Mutating a minibinder against a guanylate kinase-like domain

The binder covered a patch of the target where an exposed, aromatic-rich strand runs beside a helix, with charged side chains around the rim. The target was a guanylate kinase-like domain-containing protein from Candidatus Giovannonibacteria. All structures and changes in binding described here were computed, not measured.

Target sequence, possibly one domain of the protein: MALIVLSGPSGVGKNTIINEVLKKIPEIKSSRSLTTRKARPNDVPRKYTHVDKKEFQEHIKNGDLLEWAEYNDNLYGTLKPDLNENSLFEIEVKGAAQIKALYPEAHLLLILPPGNTIEEKINVLRERLQKRAVDENETIEKRLAEAKEEISQGTQQSEKIFINDNLDMAIAEIVESIQSLLQKEGARRK

Starting 64-residue binder: SIMKELIRLIESWGYTNLEAVDDPEVKYVTAVSPKGNTVRFKPGQPNYTLPMAELFLKRFEEEQ

Predicted complex (target, then binder):
Amino acid sequence: MALIVLSGPSGVGKNTIINEVLKKIPEIKSSRSLTTRKARPNDVPRKYTHVDKKEFQEHIKNGDLLEWAEYNDNLYGTLKPDLNENSLFEIEVKGAAQIKALYPEAHLLLILPPGNTIEEKINVLRERLQKRAVDENETIEKRLAEAKEEISQGTQQSEKIFINDNLDMAIAEIVESIQSLLQKEGARRK
Amino acid sequence: SIMKELIRLIESWGYTNLEAVDDPEVKYVTAVSPKGNTVRFKPGQPNYTLPMAELFLKRFEEEQ
């Protein structure tokens, strides 16, 4: 079974791409983080599975979590991949590196904006974040500073890099690459 | 040690009121964020790493 880890800087369009990948490849299961915090109307879709404390404690007891912590009397945890299924992890590049260290068979994929230099890529991300948010420039610049590290580390560690310049083409390329990995992993098990 | 490095990491994010317990049976660090939110990390978990602790700090920043 294939373990796919997908990273990309804020503003690259990762959530849209992941949603389309999951629609087009129904045999892949998305892996999510768990929290006991109650869901809110404005939560980012797909970020957390919201459970009560009893259910979270069962996950701890069963050893289902890679790691967990507390924040304001709520529990937050990262589910282990189910190695009996094809899994898609969405996680930042530092987390992707840790998944790869724990699961050497993991496939690290990276989505980047177009541009020949880091500064060109950052400018593309700035424009996209500004169009999406009418919000504060300080928040956008904080995300862009984080994006520089995501691009640098992601490029060094990722097995394959995809450029999201045209969304439909990026989705098609990513879907094709993932389907190829699923076939390779299926053949190795047979 | 991972406990000392975890404390430095949490402090570098501006957290205060750090309390650490480093017993063979119980290991944790608690702290308070600049906005007054509390965290508790348990570095005694299997395969605990500083990069994963930093990911929780980033996620908790988003929760504030």
């Amino acid at each position: 079974m294939a373990l796919i880890v997908l990273s990309g800087p804020s503003g690259v369009g990762k959530n849209t791409i992941i949603n389309e990948v999951l629609k087009k490849i129904p045999e892949i299961k998305s892996s999510r983080s768990l929290t006991t915090r109650k869901a809110r109307p404005n939560d980012v879709p797909r970020k957390y599975t919201h459970v009560d404390k009893k259910e979270f404690q069962e996950h701890i007891k069963n050893g289902d979590l890679l790691e967990w912590a507390e924040y304001n009397d709520n529990l937050y945890g990262t589910l282990k991949p189910d190695l009996n299924e094809n899994s898609l992890f969405e996680i930042e590049v530092k987390g992707a590196a840790q998944i790869k260290a724990l699961y050497p068979e993991a496939h690290l994929l990276l989505i980047l904006p177009p541009g020949n230099t880091i500064e060109e890529k950052i400018n593309v991300l700035r424009e996209r974040l500004q169009k999406r948010a009418v919000d504060e420039n300080e928040t956008i610049e904080k995300r862009l500073a984080e994006a520089k590290e995501e691009i640098s580390q992601g490029t060094q560690q990722s097995e394959k890099i995809f450029i999201n310049d045209n969304l439909d083409m990026a989705i098609a390329e990513i879907v094709e690459s993932i389907q190829s990995l699923l076939q390779k992993e299926g053949a190795r098990r047979k | 040690s991972i406990m000392k490095e975890l404390i430095r990491l949490i402090e570098s994010w501006g957290y205060t009121n750090l309390e650490a317990v480093d017993d063979p049976e119980v290991k944790y660090v608690t702290a308070v964020s600049p906005k007054g939110n509390t965290v508790r990390f348990k570095p005694g978990q299997p395969n605990y790493t500083l990069p994963m602790a930093e990911l929780f700090l980033k996620r908790f920043e988003e929760e504030q």

The binder's third strand paired with the target backbone at Glu70 and Asn72, while its second helix stretched from target Gln98 across to Tyr71 and Tyr76.

Round 1 tried Gln45Glu, which was predicted to bind worse. This loop glutamine had rested against target Glu67 and Trp68 and hydrogen-bonded to the Trp68 backbone, whereas glutamate only grazed Trp68. Losing the amide donor and adding negative charge near Glu67 probably both hurt.

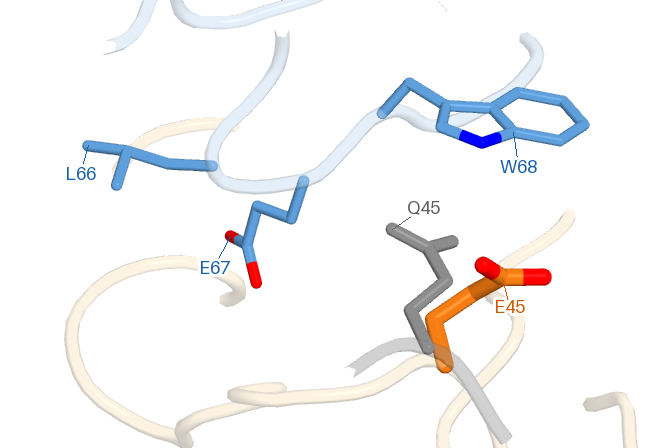
Gln45Glu beside target Leu66, Glu67 and Trp68, with the old side chain gray, the new one orange and target residues blue. Each close-up shows one of several predicted models, with close polar atoms joined by dashes; the text goes by what most predictions agree on, which may be fewer bonds.

In round 2, Phe60Tyr+Glu62Ser came out far behind in the prediction. On the second helix, Phe60 had contacted target Ala69, Tyr71 and Tyr76, and Glu62 had formed a salt bridge with target Lys47. The variant could not be placed reliably, so burying a hydroxyl and losing a charge pair are only possible causes.

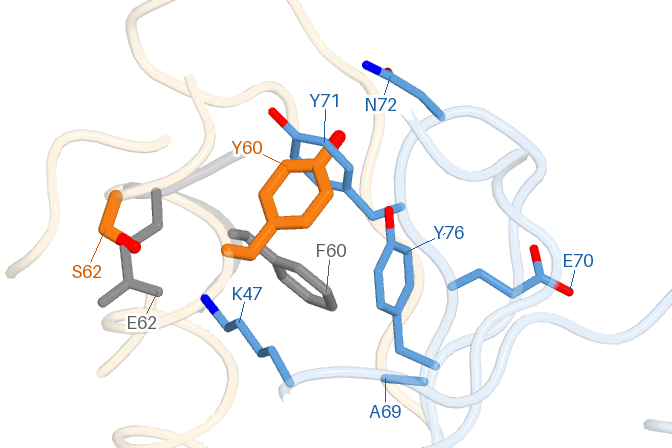
Phe60Tyr+Glu62Ser laid onto the earlier pose, near target Lys47, Tyr71 and Tyr76.

Round 3, Arg40Lys+Leu55Phe, was far inferior by the score. Binder Arg40 had held target Glu70 through both backbone pairing and a salt bridge, while helical Leu55 lay against target Ile91 and Glu92. No dependable complex emerged. The ring may have been too bulky, but its effect cannot be separated from the lysine's.

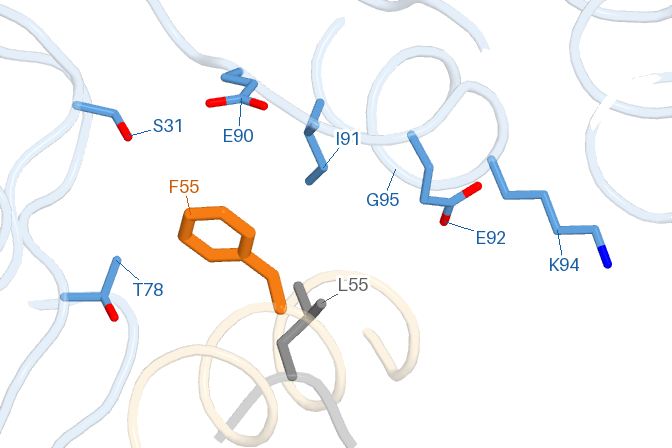
Leu55Phe among target Ile91, Glu92 and Lys94.

Asn47Tyr+Lys58Glu, in round 4, had a strongly negative predicted effect. Loop residue Asn47 had only brushed target Leu102, and helical Lys58 had no consistent partner. These sparse contacts do not explain why the binder's placement became uncertain.

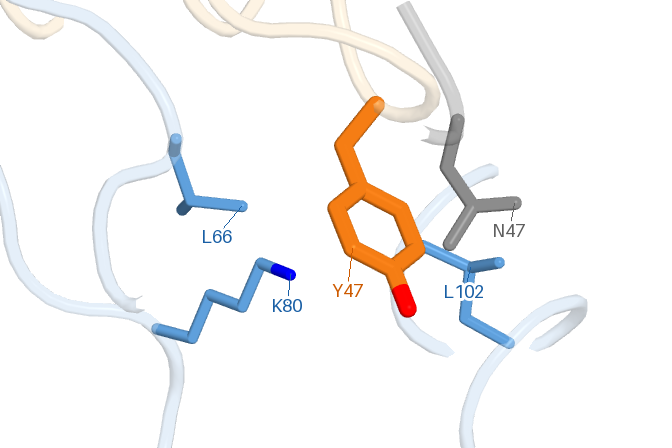
Asn47Tyr near target Leu66, Lys80 and Leu102.

Round 5 combined Tyr48Phe+Ala53Glu and was predicted to bind much worse. Binder Tyr48, in the loop, had leaned on target Glu67, which helical Ala53 touched lightly. Repulsion between the new glutamate and Glu67 is plausible, although there was no trustworthy pose to check.

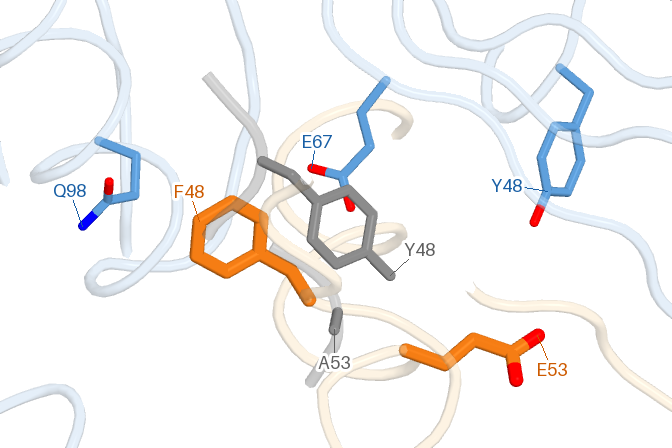
Tyr48Phe+Ala53Glu overlaid on the earlier pose, with target Glu67 and Gln98.

For round 6, Phe60Leu+Glu63Asp was predicted to be very harmful. Binder Glu63 had formed salt bridges with target Arg37 and Arg40, hydrogen-bonded to target Tyr76, and shared Phe60's contacts with Tyr71 and Tyr76. The new arrangement was unresolved, but aspartate, one methylene shorter, may not reach those partners.

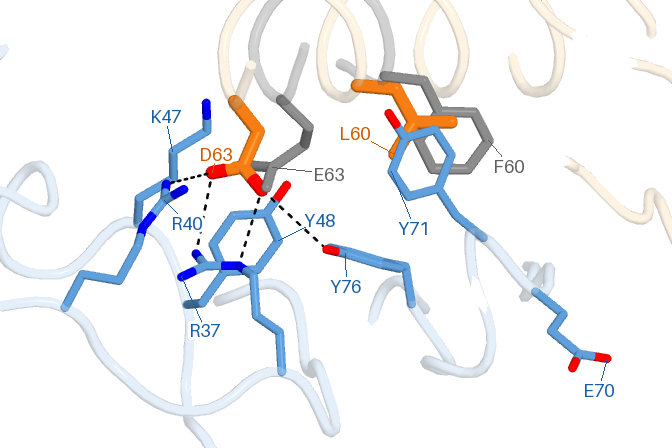
Phe60Leu+Glu63Asp facing target Arg37, Arg40, Tyr71 and Tyr76.

Round 7 made the single mutation Gln64His, which fell far behind in the prediction. The binder's terminal glutamine had hardly touched target Tyr71, yet the variant had no clear binding mode. The contacts offer no explanation.

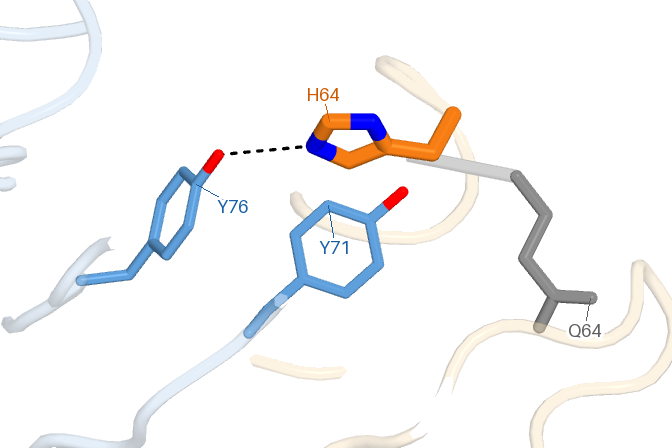
Gln64His next to target Tyr71 and Tyr76.

In round 8, Arg40Asn+Phe56Met was much inferior by the score. Binder Phe56 had sat mid-interface against target Glu67, Trp68, Ala69, Tyr76 and Gly77. Flexible methionine may cover that surface poorly, and asparagine cannot keep the salt bridge to target Glu70. Either could account for the unsettled pose.

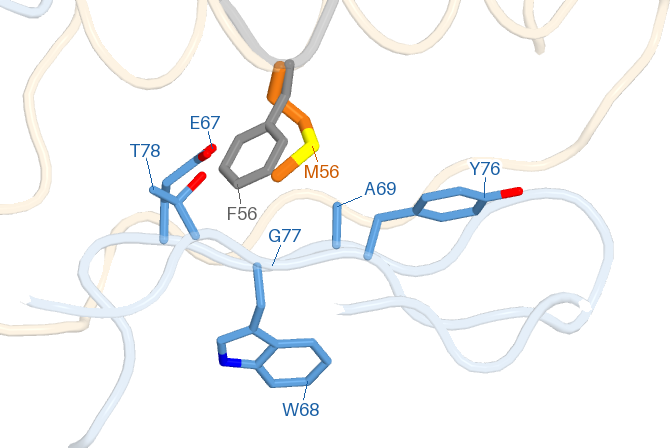
Phe56Met with target Glu67, Trp68, Ala69 and Tyr76.

Round 9 introduced Asn37Glu+Glu61Pro, and predicted binding was far worse. On the third strand, Asn37 had hydrogen-bonded to target Tyr71 and Asn72, while Glu61 had no lasting contact. The modelled complex was unreliable, but glutamate could have disturbed those bonds, and proline tends to break helices.

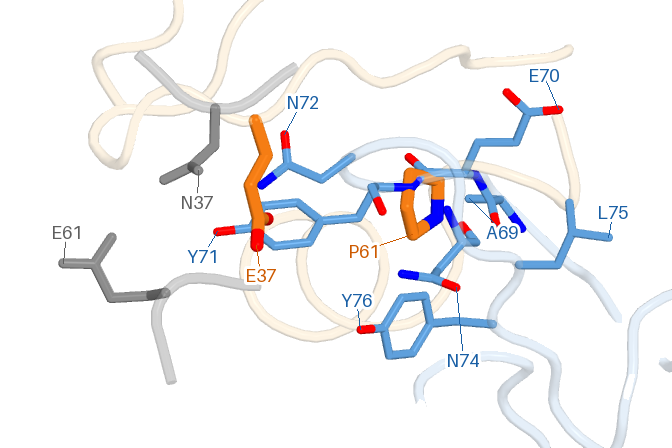
Asn37Glu+Glu61Pro superimposed on the earlier pose, near target Tyr71, Asn72 and Tyr76.

With Glu61Asp+Glu63Asp in round 10, the predicted effect was strongly negative. Both charges were preserved, yet the binder found no convincing position. As in round 6, residue 63 may have fallen short of the target arginines, though aspartate is also a poorer helix former.

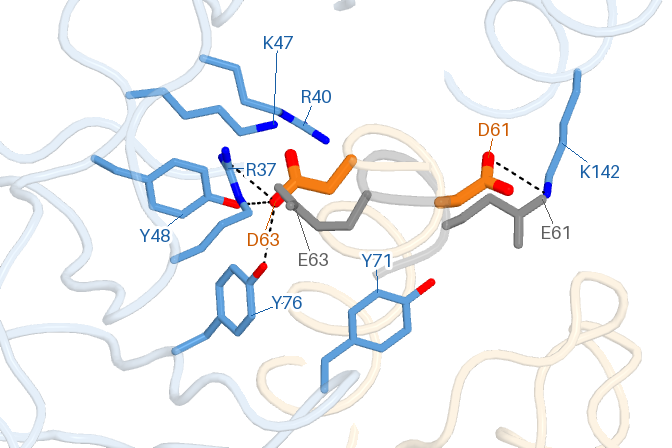
Glu61Asp+Glu63Asp with target Arg37, Arg40, Tyr76 and Lys142.

Round 11 tested Met3Glu+Met52Phe, which came out behind in the prediction. Binder Met52 had contacted target Glu67 and Gln98, whereas Met3, in the first helix, had no regular target contact. With the variant's placement in doubt, neither mutation could be singled out.

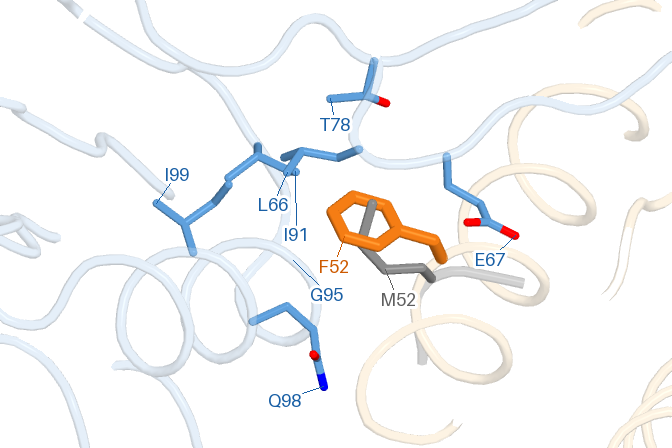
Met52Phe among target Glu67, Ile91, Gly95 and Gln98.

Pro43Phe+Phe60Leu followed in round 12 and was predicted to be harmful. The new loop phenylalanine merely skimmed target Glu67. Leu60 kept target Ala69 and Tyr76 but lost Tyr71, and binder Asn37 and Thr38 lost hydrogen bonds to target Asn72. Gains elsewhere, including a backbone bond from binder Lys42 to target Trp68, apparently did not compensate. The starting sequence remained the best design so far.

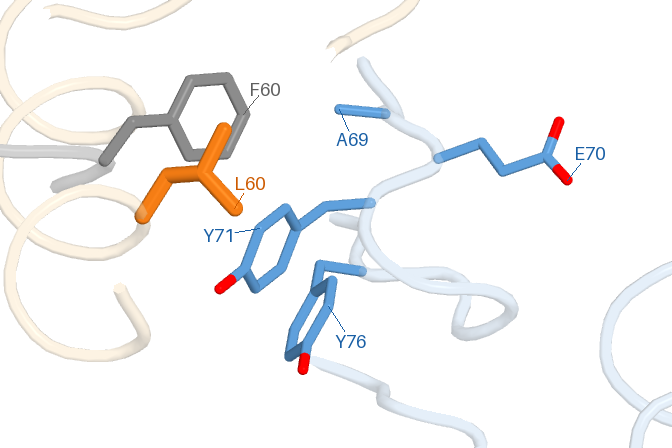
Phe60Leu beside target Ala69, Tyr71 and Tyr76.

Round 13 tried Leu55Val, which was predicted to bind better. Leucine had touched target Ile91 and Glu92, while valine met Glu92 and Lys94. Binder Met52 gained target Thr78 and binder Glu54 reached Lys94, suggesting that the smaller side chain let the helix settle differently. Binder Thr49 lost its hydrogen bond to target Gln98, and Glu54 approached the like-charged target Glu149. This variant became the best design so far.

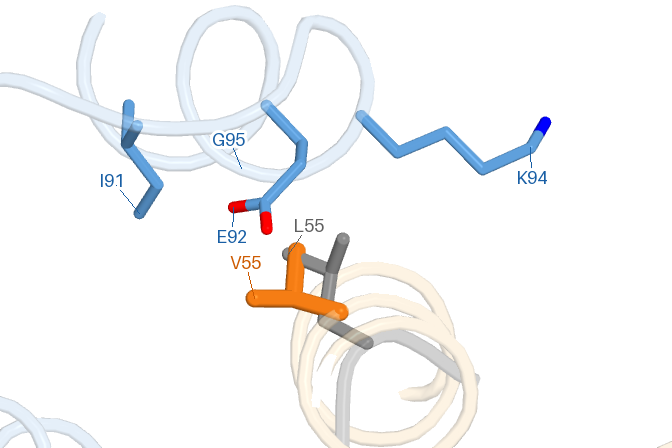
Leu55Val against target Ile91, Glu92 and Lys94.

Round 14 added Lys42Tyr+Phe56Trp and was superior by the score. In the loop, Tyr42 kept lysine's contact with target Trp68 and added packing and a hydrogen bond with target Glu70. Trp56 gave up target Trp68 and Ala69, retained Glu67, Tyr76 and Gly77, and hydrogen-bonded to Glu67. Rings bearing a donor seem to suit this acidic, aromatic strand, though neither mutation was tested alone. Both were carried forward, despite the loss of binder Arg40's salt bridge and of contacts from binder Val39 and Tyr48.

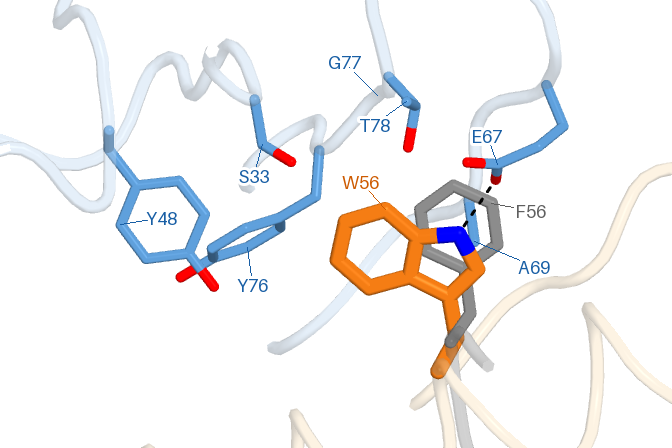
Phe56Trp with target Glu67, Ala69, Tyr76 and Gly77.

In round 15, Tyr48Phe+Met52Phe came out ahead in the prediction and was kept. By then Met52 lay against target Glu67, Ile91 and Gln98. Phe52 exchanged Ile91 for Gly95 and Leu102, perhaps covering the target helix more fully, while binder residue 48 had no persistent contact before or after. Binder Asn47 gained a hydrogen bond to the target Leu66 backbone, and Trp56 regained target Ala69. Both mutations had appeared in losing pairs, so their earlier partners or the changed background presumably mattered.

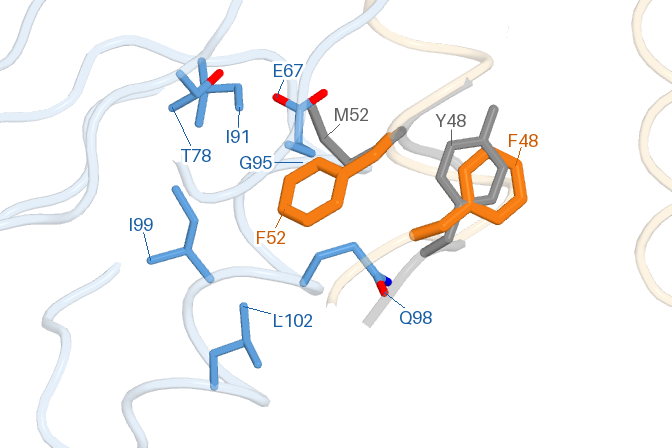
Tyr48Phe+Met52Phe near target Glu67, Gly95, Gln98 and Leu102.

The best design overall carried Lys42Tyr+Tyr48Phe+Met52Phe+Leu55Val+Phe56Trp. It was predicted to bind far better than the start, with a confidently modelled interface.

Final sequence: SIMKELIRLIESWGYTNLEAVDDPEVKYVTAVSPKGNTVRFYPGQPNFTLPFAEVWLKRFEEEQ

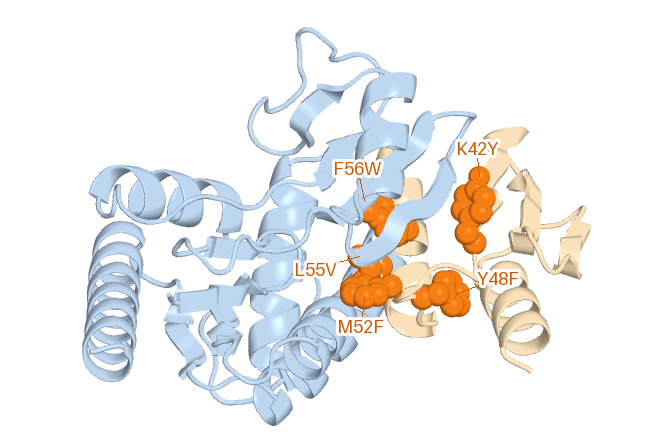
The final complex, with the target pale blue, the binder pale orange and mutated side chains as orange spheres.

Against this target, the predictions favored a binder that pairs its backbone at positions 38 and 40 with target Asn72 and Glu70, flanked by amide side chains at binder positions 37 and 45. They favored a small hydrophobic residue at 55, the only gain traced to a single mutation. From paired mutations, they supported phenylalanine at 52 and aromatic donors at 42 and 56 facing the target's glutamates. They also favored keeping phenylalanine at 60 against the target tyrosines, and full-length glutamate at 63 toward target Arg37. They argued against glutamate at 45 and histidine at 64 and, less directly, against an acid at 53, a bulky ring at 55, methionine at 56, and proline or aspartate near the end of the second helix.